A lone histidine sits among the lysines and arginines of this binding site, offering both a ring to rest against and a hydrogen-bond partner. It belongs to our target, a YhbY family RNA-binding protein from an Archaeoglobi archaeon.

The target sequence: MLRLCNTMNAIHSKPHVQIGKAGLSEGVIEEIKRQLEDRKVIKIRFMKSIAKKREVVDDLVREIAIRTGCEVEDIRGRTAVIRKVKKEV

The starting design, an 89-residue minibinder: NEEEEELSEKELLKFIKFFFNDVKEIVEELIEDPEEANYLTSKDMKKIKKDSEELIKMAEKYKNDKKMRKSIRRLRIILRTLLIIRRRQ

Predicted starting complex, target first:
Amino acid sequence: MLRLCNTMNAIHSKPHVQIGKAGLSEGVIEEIKRQLEDRKVIKIRFMKSIAKKREVVDDLVREIAIRTGCEVEDIRGRTAVIRKVKKEV
Amino acid sequence: NEEEEELSEKELLKFIKFFFNDVKEIVEELIEDPEEANYLTSKDMKKIKKDSEELIKMAEKYKNDKKMRKSIRRLRIILRTLLIIRRRQ
Repeated sequence: MLRLCNTMNAIHSKPHVQIGKAGLSEGVIEEIKRQLEDRKVIKIRFMKSIAKKREVVDDLVREIAIRTGCEVEDIRGRTAVIRKVKKEV
Repeated sequence: NEEEEELSEKELLKFIKFFFNDVKEIVEELIEDPEEANYLTSKDMKKIKKDSEELIKMAEKYKNDKKMRKSIRRLRIILRTLLIIRRRQ
């Protein structure tokens, strides 16, 4: 059973960031970082123009994880849910 | 108990609405481009089925409510449509 949490809210929401033909520019990465800081968990949608195959979706999500330091919670279709990693003290 | 959190009827209707819209968009994309790359994996389909079953199970508490019954009927219809389209691919 899915737990009610920030991830469940993100899955069942409109995308917070949409990524199109421009791809993962520095501007897009900064927007993702900003949204993660504001919301902790966000939903990303990849437009068909940049991600026709699942392999491309997976590669884009992996690159986002590397460049933002996030955790990937869910990938389905052309969407991904990612969360901010808490800094350990 | 901490294993499950109760959703209010209003919250559940909202989750079902967004879930329905997500599946509807997938259906529309598959109808529009039947030759698409197979971006929707079998794991994605399992997640969609699992989430729908959980939402329907949660909705049992509100089965006497006409709004809830209509929302669940719409959800079942769009899910069946997705499964039929997916099988043809």

Every structure and every effect on binding described here is predicted by computation, not measured. Each candidate applies a few script-chosen replacements to the best binder so far, the running best, and is compared with it.

## Positions 25 and 51

What follows from E to K at position 25 and D to T at position 51, whose acids form salt bridges with target R45 and R76, respectively? The calculation disfavors the pair. It finds no reliable binding pose, perhaps because two attractions to a positive surface are gone and a positive charge is added.

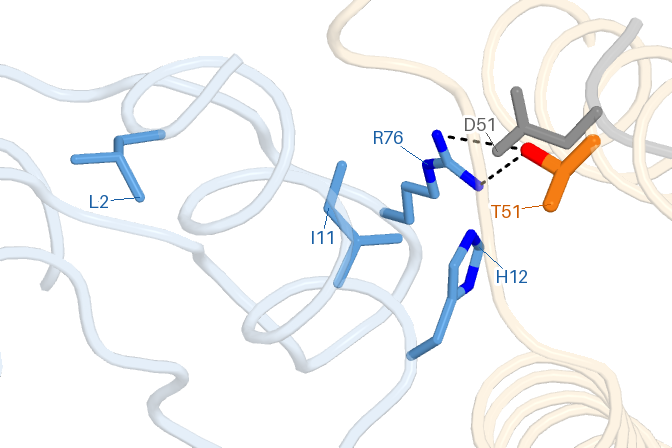
D to T at position 51, with the old side chain gray, the new one orange, and target L2, I11, H12 and R76 blue. Throughout, dashed lines are the polar contacts of just the one model drawn; the text counts only contacts that most of the models share.

## Positions 19 and 29

On the binder's first helix, F19 rests against target H12, while E29 pairs with target R45 and R78. How do F to K at position 19 and E to L at position 29 fare? They are disfavored. The binder cannot be placed with confidence, and its more positive charge may again be to blame.

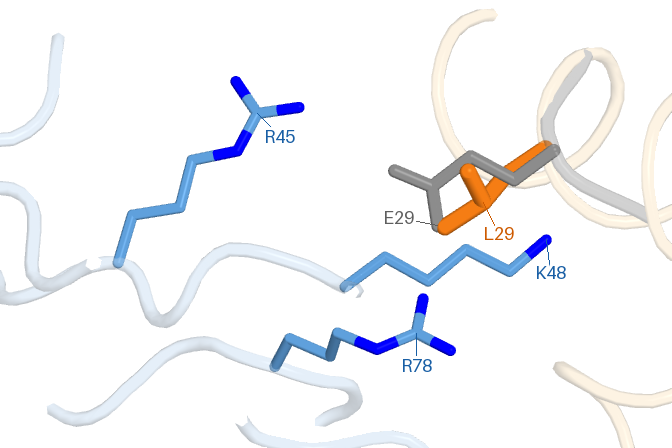
E to L at position 29, overlaid on the earlier design's pose beside target R45, K48 and R78.

## Positions 41 and 47

Binder T41, in a loop, lies against target R54. On the binder's second helix, K47 forms a salt bridge with target D74, hydrogen-bonds to the backbone of target I75 and touches target R76. What about T to V at position 41 with K to Q at position 47? This candidate is disfavored, and its pose is uncertain. One possible cost is that neutral glutamine cannot form the salt bridge.

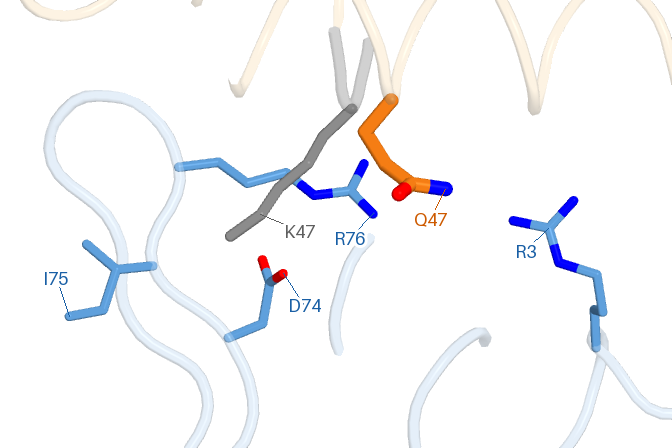
K to Q at position 47, near target R3, D74, I75 and R76.

## Positions 5 and 47

Binder E5, in a loop, only grazes target L4, whereas K47 engages target D74, I75 and R76. What happens with E to D at position 5 and K to R at position 47, both preserving charge? The calculation strongly disfavors them. No dependable pose emerges, though arginine's broader tip might fit poorly where lysine sat.

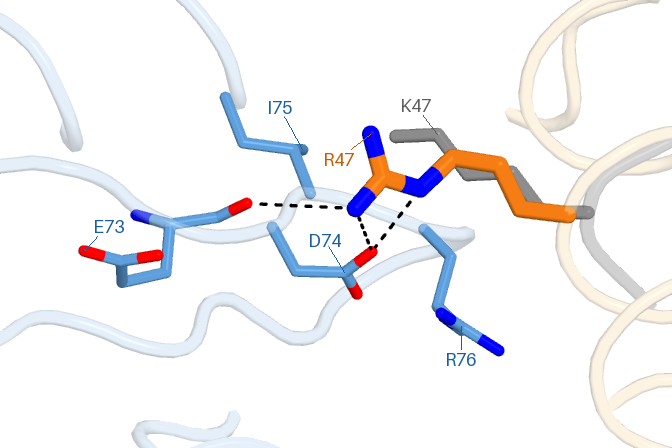
K to R at position 47, beside target E73, D74, I75 and R76.

## Positions 29 and 39

Binder E29 pairs with target R45 and R78, and the binder's loop residue Y39 nestles against target K53, G77 and R78. What comes of E to K at position 29 plus Y to L at position 39? The combination is heavily disfavored, leaving the pose unresolved. Lysine facing two arginines should be repelled, and leucine may be a poor substitute for a flat ring.

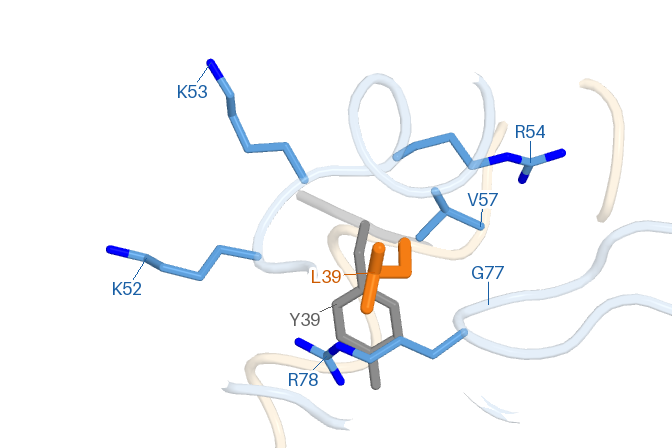
Y to L at position 39, among target residues including K53, G77 and R78.

## Positions 15 and 47

Binder F15, on the first helix, touches target L4, N9 and H12, while K47 holds target D74, I75 and R76. How does the design take F to L at position 15 and K to P at position 47? The result is disfavored, with no trustworthy pose. Proline cannot make lysine's polar contacts and may distort the helix, so leucine's own effect is unclear.

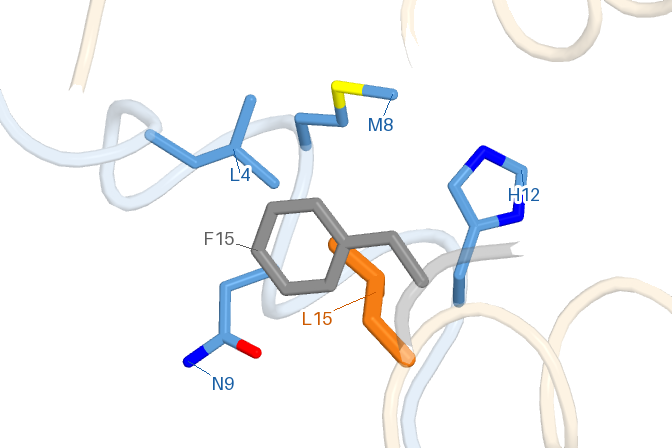
F to L at position 15, with target L4, M8, N9 and H12.

## Positions 18, 19 and 37

Binder F18 covers target H12, S13 and K14, F19 meets that same histidine, and A37 has no lasting target contact. What do F to Y at position 18, F to Y at position 19 and A to P at position 37 do? The calculation disfavors the trio. Binder Y19 still touches target H12, but Y18 keeps only target S13 and K14. That lost contact or a proline-stiffened loop could be responsible.

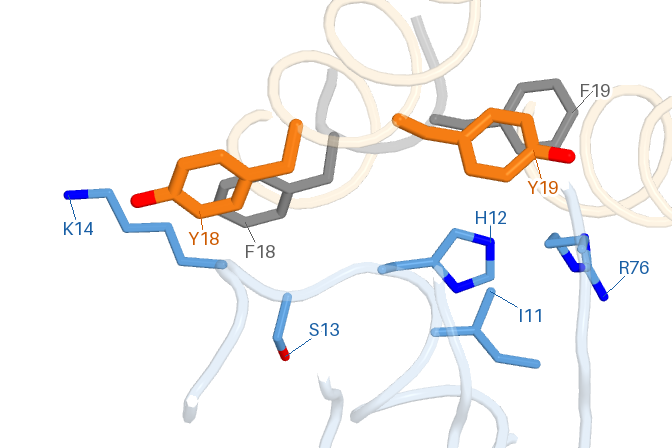
F to Y at positions 18 and 19, near target residues including H12, S13 and K14.

## Positions 4, 5 and 51

Binder E4 has no steady partner, E5 brushes target L4, and D51 pairs with target R76. Where do E to R at position 4, E to S at position 5 and D to Q at position 51 lead? To a disfavored candidate whose placement is uncertain. Removing three acids and adding a base plausibly suits this positive site poorly.

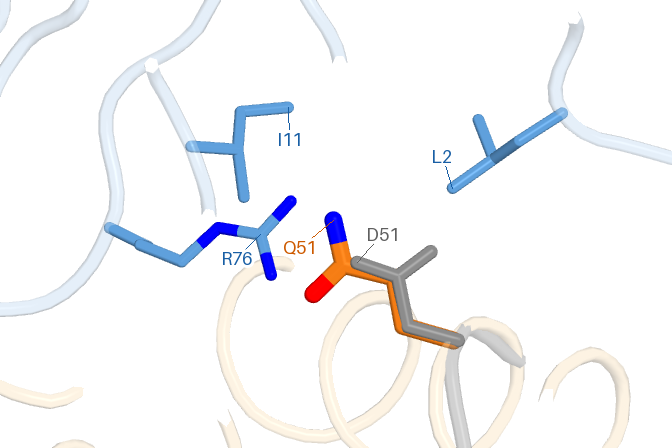
D to Q at position 51, overlaid on the earlier design's pose near target L2, I11 and R76.

## Positions 18, 41 and 44

Binder F18 lies over target H12, S13 and K14, and T41 meets target R54. Binder D44, on the second helix, forms a salt bridge with that arginine, touches target R76 and hydrogen-bonds to the backbone of target G77. What about F to S at position 18, T to W at position 41 and D to E at position 44? They are strongly disfavored. Without a reliable pose, the missing ring, the bulkier loop and the longer acid all remain suspects.

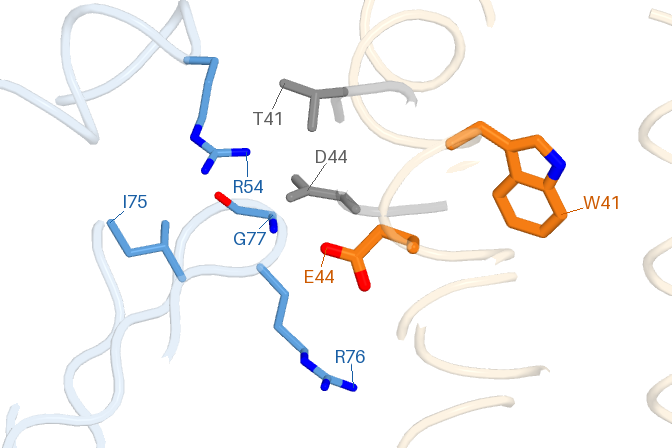
D to E at position 44 and T to W at position 41, with target R54, I75, R76 and G77.

## Positions 22, 25 and 39

Binder D22 and E25 pair with target K43 and R45, respectively, and Y39 leans on target K53, G77 and R78. How do D to N at position 22, E to M at position 25 and Y to W at position 39 fare? The calculation disfavors them by a wide margin and settles on no pose. Lost charge pairing or an oversized ring might explain it.

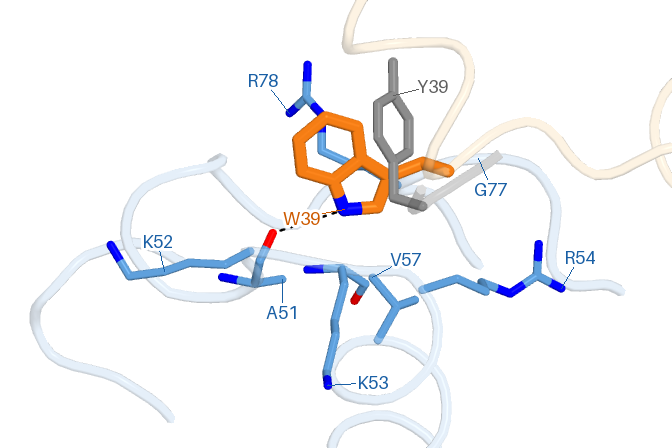
Y to W at position 39, among target residues including K53, G77 and R78.

## Positions 4 and 44

Binder E4 makes no lasting contact, while D44 engages target R54, R76 and G77. What follows from E to I at position 4 and D to N at position 44? This pair is heavily disfavored, with no clear pose. Asparagine has nearly aspartate's shape, which suggests that charge matters at 44, although the two replacements are not separated.

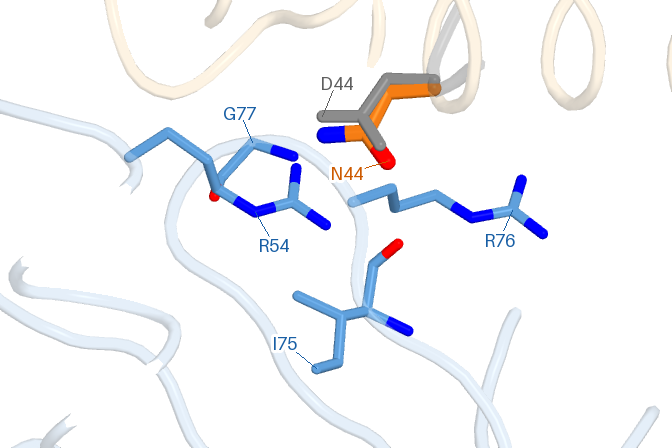
D to N at position 44, overlaid on the earlier design's pose with target R54, I75, R76 and G77.

## Positions 18 and 25

Binder F18 touches target H12, S13 and K14, and E25 pairs with target R45. What happens with F to Y at position 18 and E to N at position 25? The calculation strongly favors this candidate, which succeeds the starting design as the running best. Binder Y18 keeps all three contacts, while N25 has no steady partner. The salt bridge at 25 appears dispensable, but the contacts do not explain the gain.

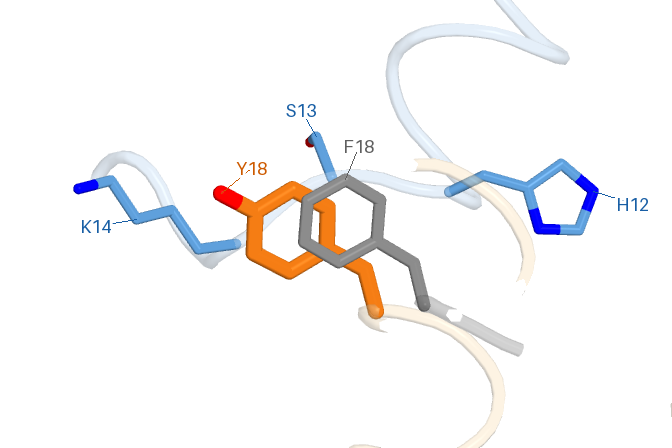
F to Y at position 18, beside target H12, S13 and K14.

## Positions 8, 15 and 38

Binder S8 has no lasting target contact, F15 now rests on target N9 and H12, and N38 skims target K53 and R54. What comes of S to T at position 8, F to M at position 15 and N to D at position 38? The set is favored, and all three carry forward.

Binder T8 still lacks a partner, M15 lies against target M8 and H12, and D38 hydrogen-bonds to the backbone of target R54. Binder D51 also gains a hydrogen bond to target H12. An acid near two basic residues and a flexible methionine could each contribute.

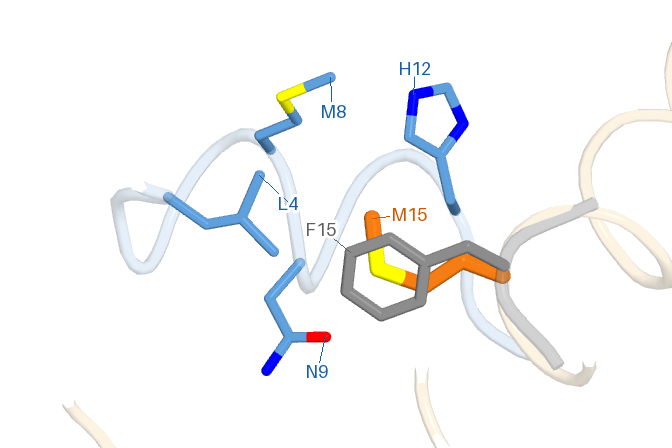
F to M at position 15, with target L4, M8, N9 and H12.

## Positions 39 and 41

In the binder's loop, Y39 sits against target G77 and R78, and T41 against target R54. How does the site receive Y to D at position 39 and T to D at position 41? The pair is strongly disfavored. Binder D39 touches target K53 instead, and D41 has no steady partner. Binder E36 loses its salt bridge to target K52, and D51 its hydrogen bond to target H12. Extra negative charge apparently cannot make up for the loop's fit.

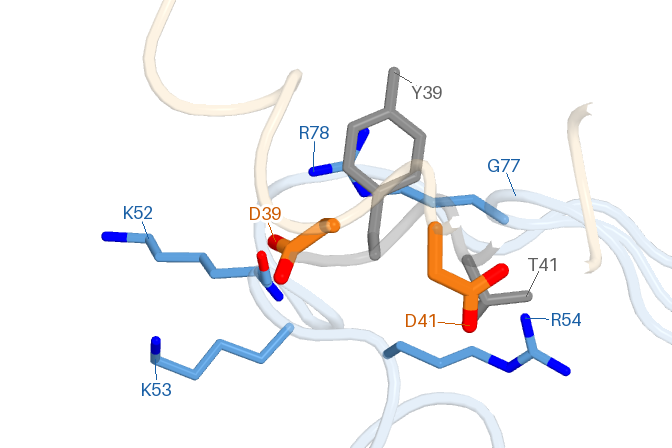
Y to D at position 39 and T to D at position 41, near target K52, K53, R54, G77 and R78.

## Positions 33 and 47

Binder D33 pairs with target K48, and K47 still engages target D74, I75 and R76. What about D to E at position 33 with K to N at position 47? The calculation disfavors this candidate. Binder E33 preserves its salt bridge, but N47 merely grazes target R76. The short, neutral asparagine seems the likelier cause.

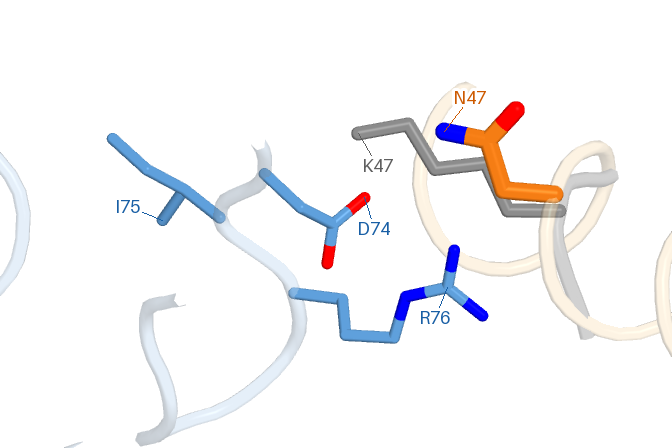
K to N at position 47, beside target D74, I75 and R76.

## Positions 19 and 25

Binder F19 rests on target H12, and N25 just reaches target R45. What do F to T at position 19 and N to I at position 25 bring? A favored candidate, which becomes the running best. Binder T19 hydrogen-bonds to target H12, while I25 only brushes target R45.

Binder M15 slips off target M8, and Y18 off target H12. Binder K47 no longer rests on target R76, though their like charges are close. The new hydrogen bond may outweigh these losses, or isoleucine may suit the helix better than asparagine.

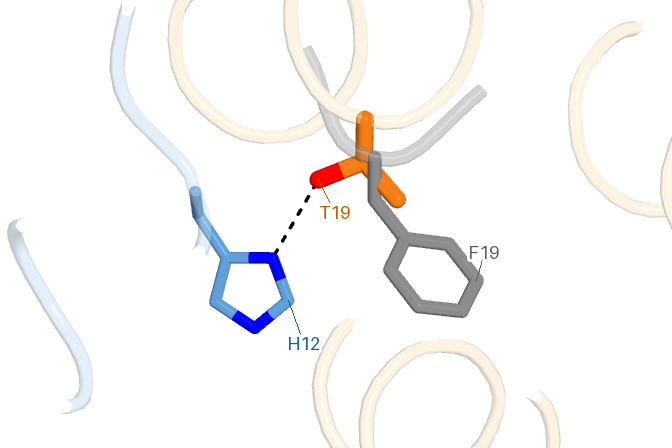
F to T at position 19, with target H12.

## Positions 51 and 55

On the binder's second helix, D51 pairs with target R76 and L55 lies against target H12. How do D to E at position 51 and L to Q at position 55 fare? They are disfavored, so the running best stands. Binder E51 keeps the salt bridge, touches target M8 and H12 and hydrogen-bonds to the histidine, which Q55 scarcely reaches. Binder Y18 regains target H12, and binder E32 pairs with target K48. Losing leucine's nonpolar contact may cost more than these additions return.

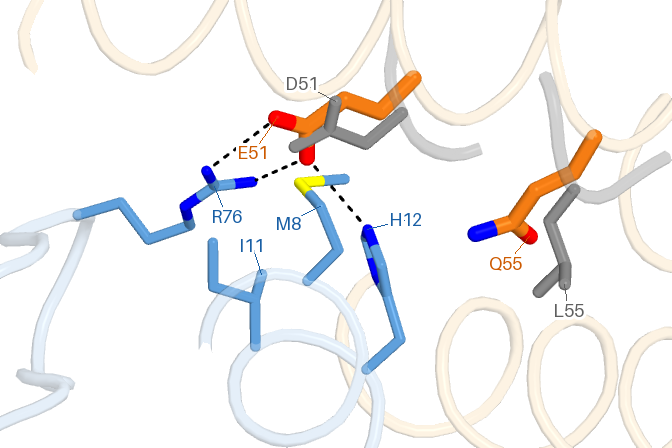
D to E at position 51 and L to Q at position 55, near target M8, I11, H12 and R76.

## What this target wants

The overall best is the candidate that introduced T19 and I25, and it also carries T8, M15, Y18 and D38. The calculation strongly favors it over the start and models its interface with confidence.

Its sequence: NEEEEELTEKELLKMIKYTFNDVKIIVEELIEDPEEADYLTSKDMKKIKKDSEELIKMAEKYKNDKKMRKSIRRLRIILRTLLIIRRRQ

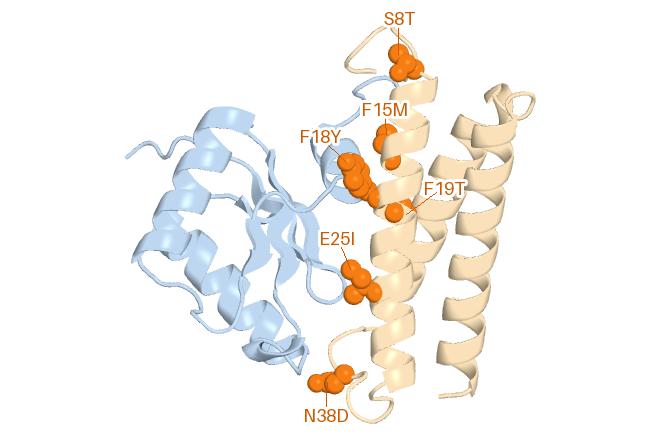
The final complex, with the target pale blue, the binder pale orange, and side chains that differ from the start as orange spheres.

The predictions favor well-placed acids facing the target's basic residues. Binder D22 pairs with target K43 and R45, E29 with target R78, D33 with target K48, E36 with target K52, D44 with target R54, and D51 with target R76. They also favor lysine at binder position 47, reaching target D74 and the I75 backbone, and a loop that keeps Y39 and T41 against the target.

Around target H12, the preferred binder mixes nonpolar M15 and L55 with a small hydrogen-bonding T19, while the Y18 ring covers target S13 and K14. Position 25 needs no acid.

Because replacements always came in groups, advice on any single position is an inference. With that limit, the predictions favor leaving D44 and K47 alone, even when a substitute looks similar, avoiding new positive charges opposite the basic patch, and keeping the loop's close fit at 39 and 41 rather than trading it for more acids.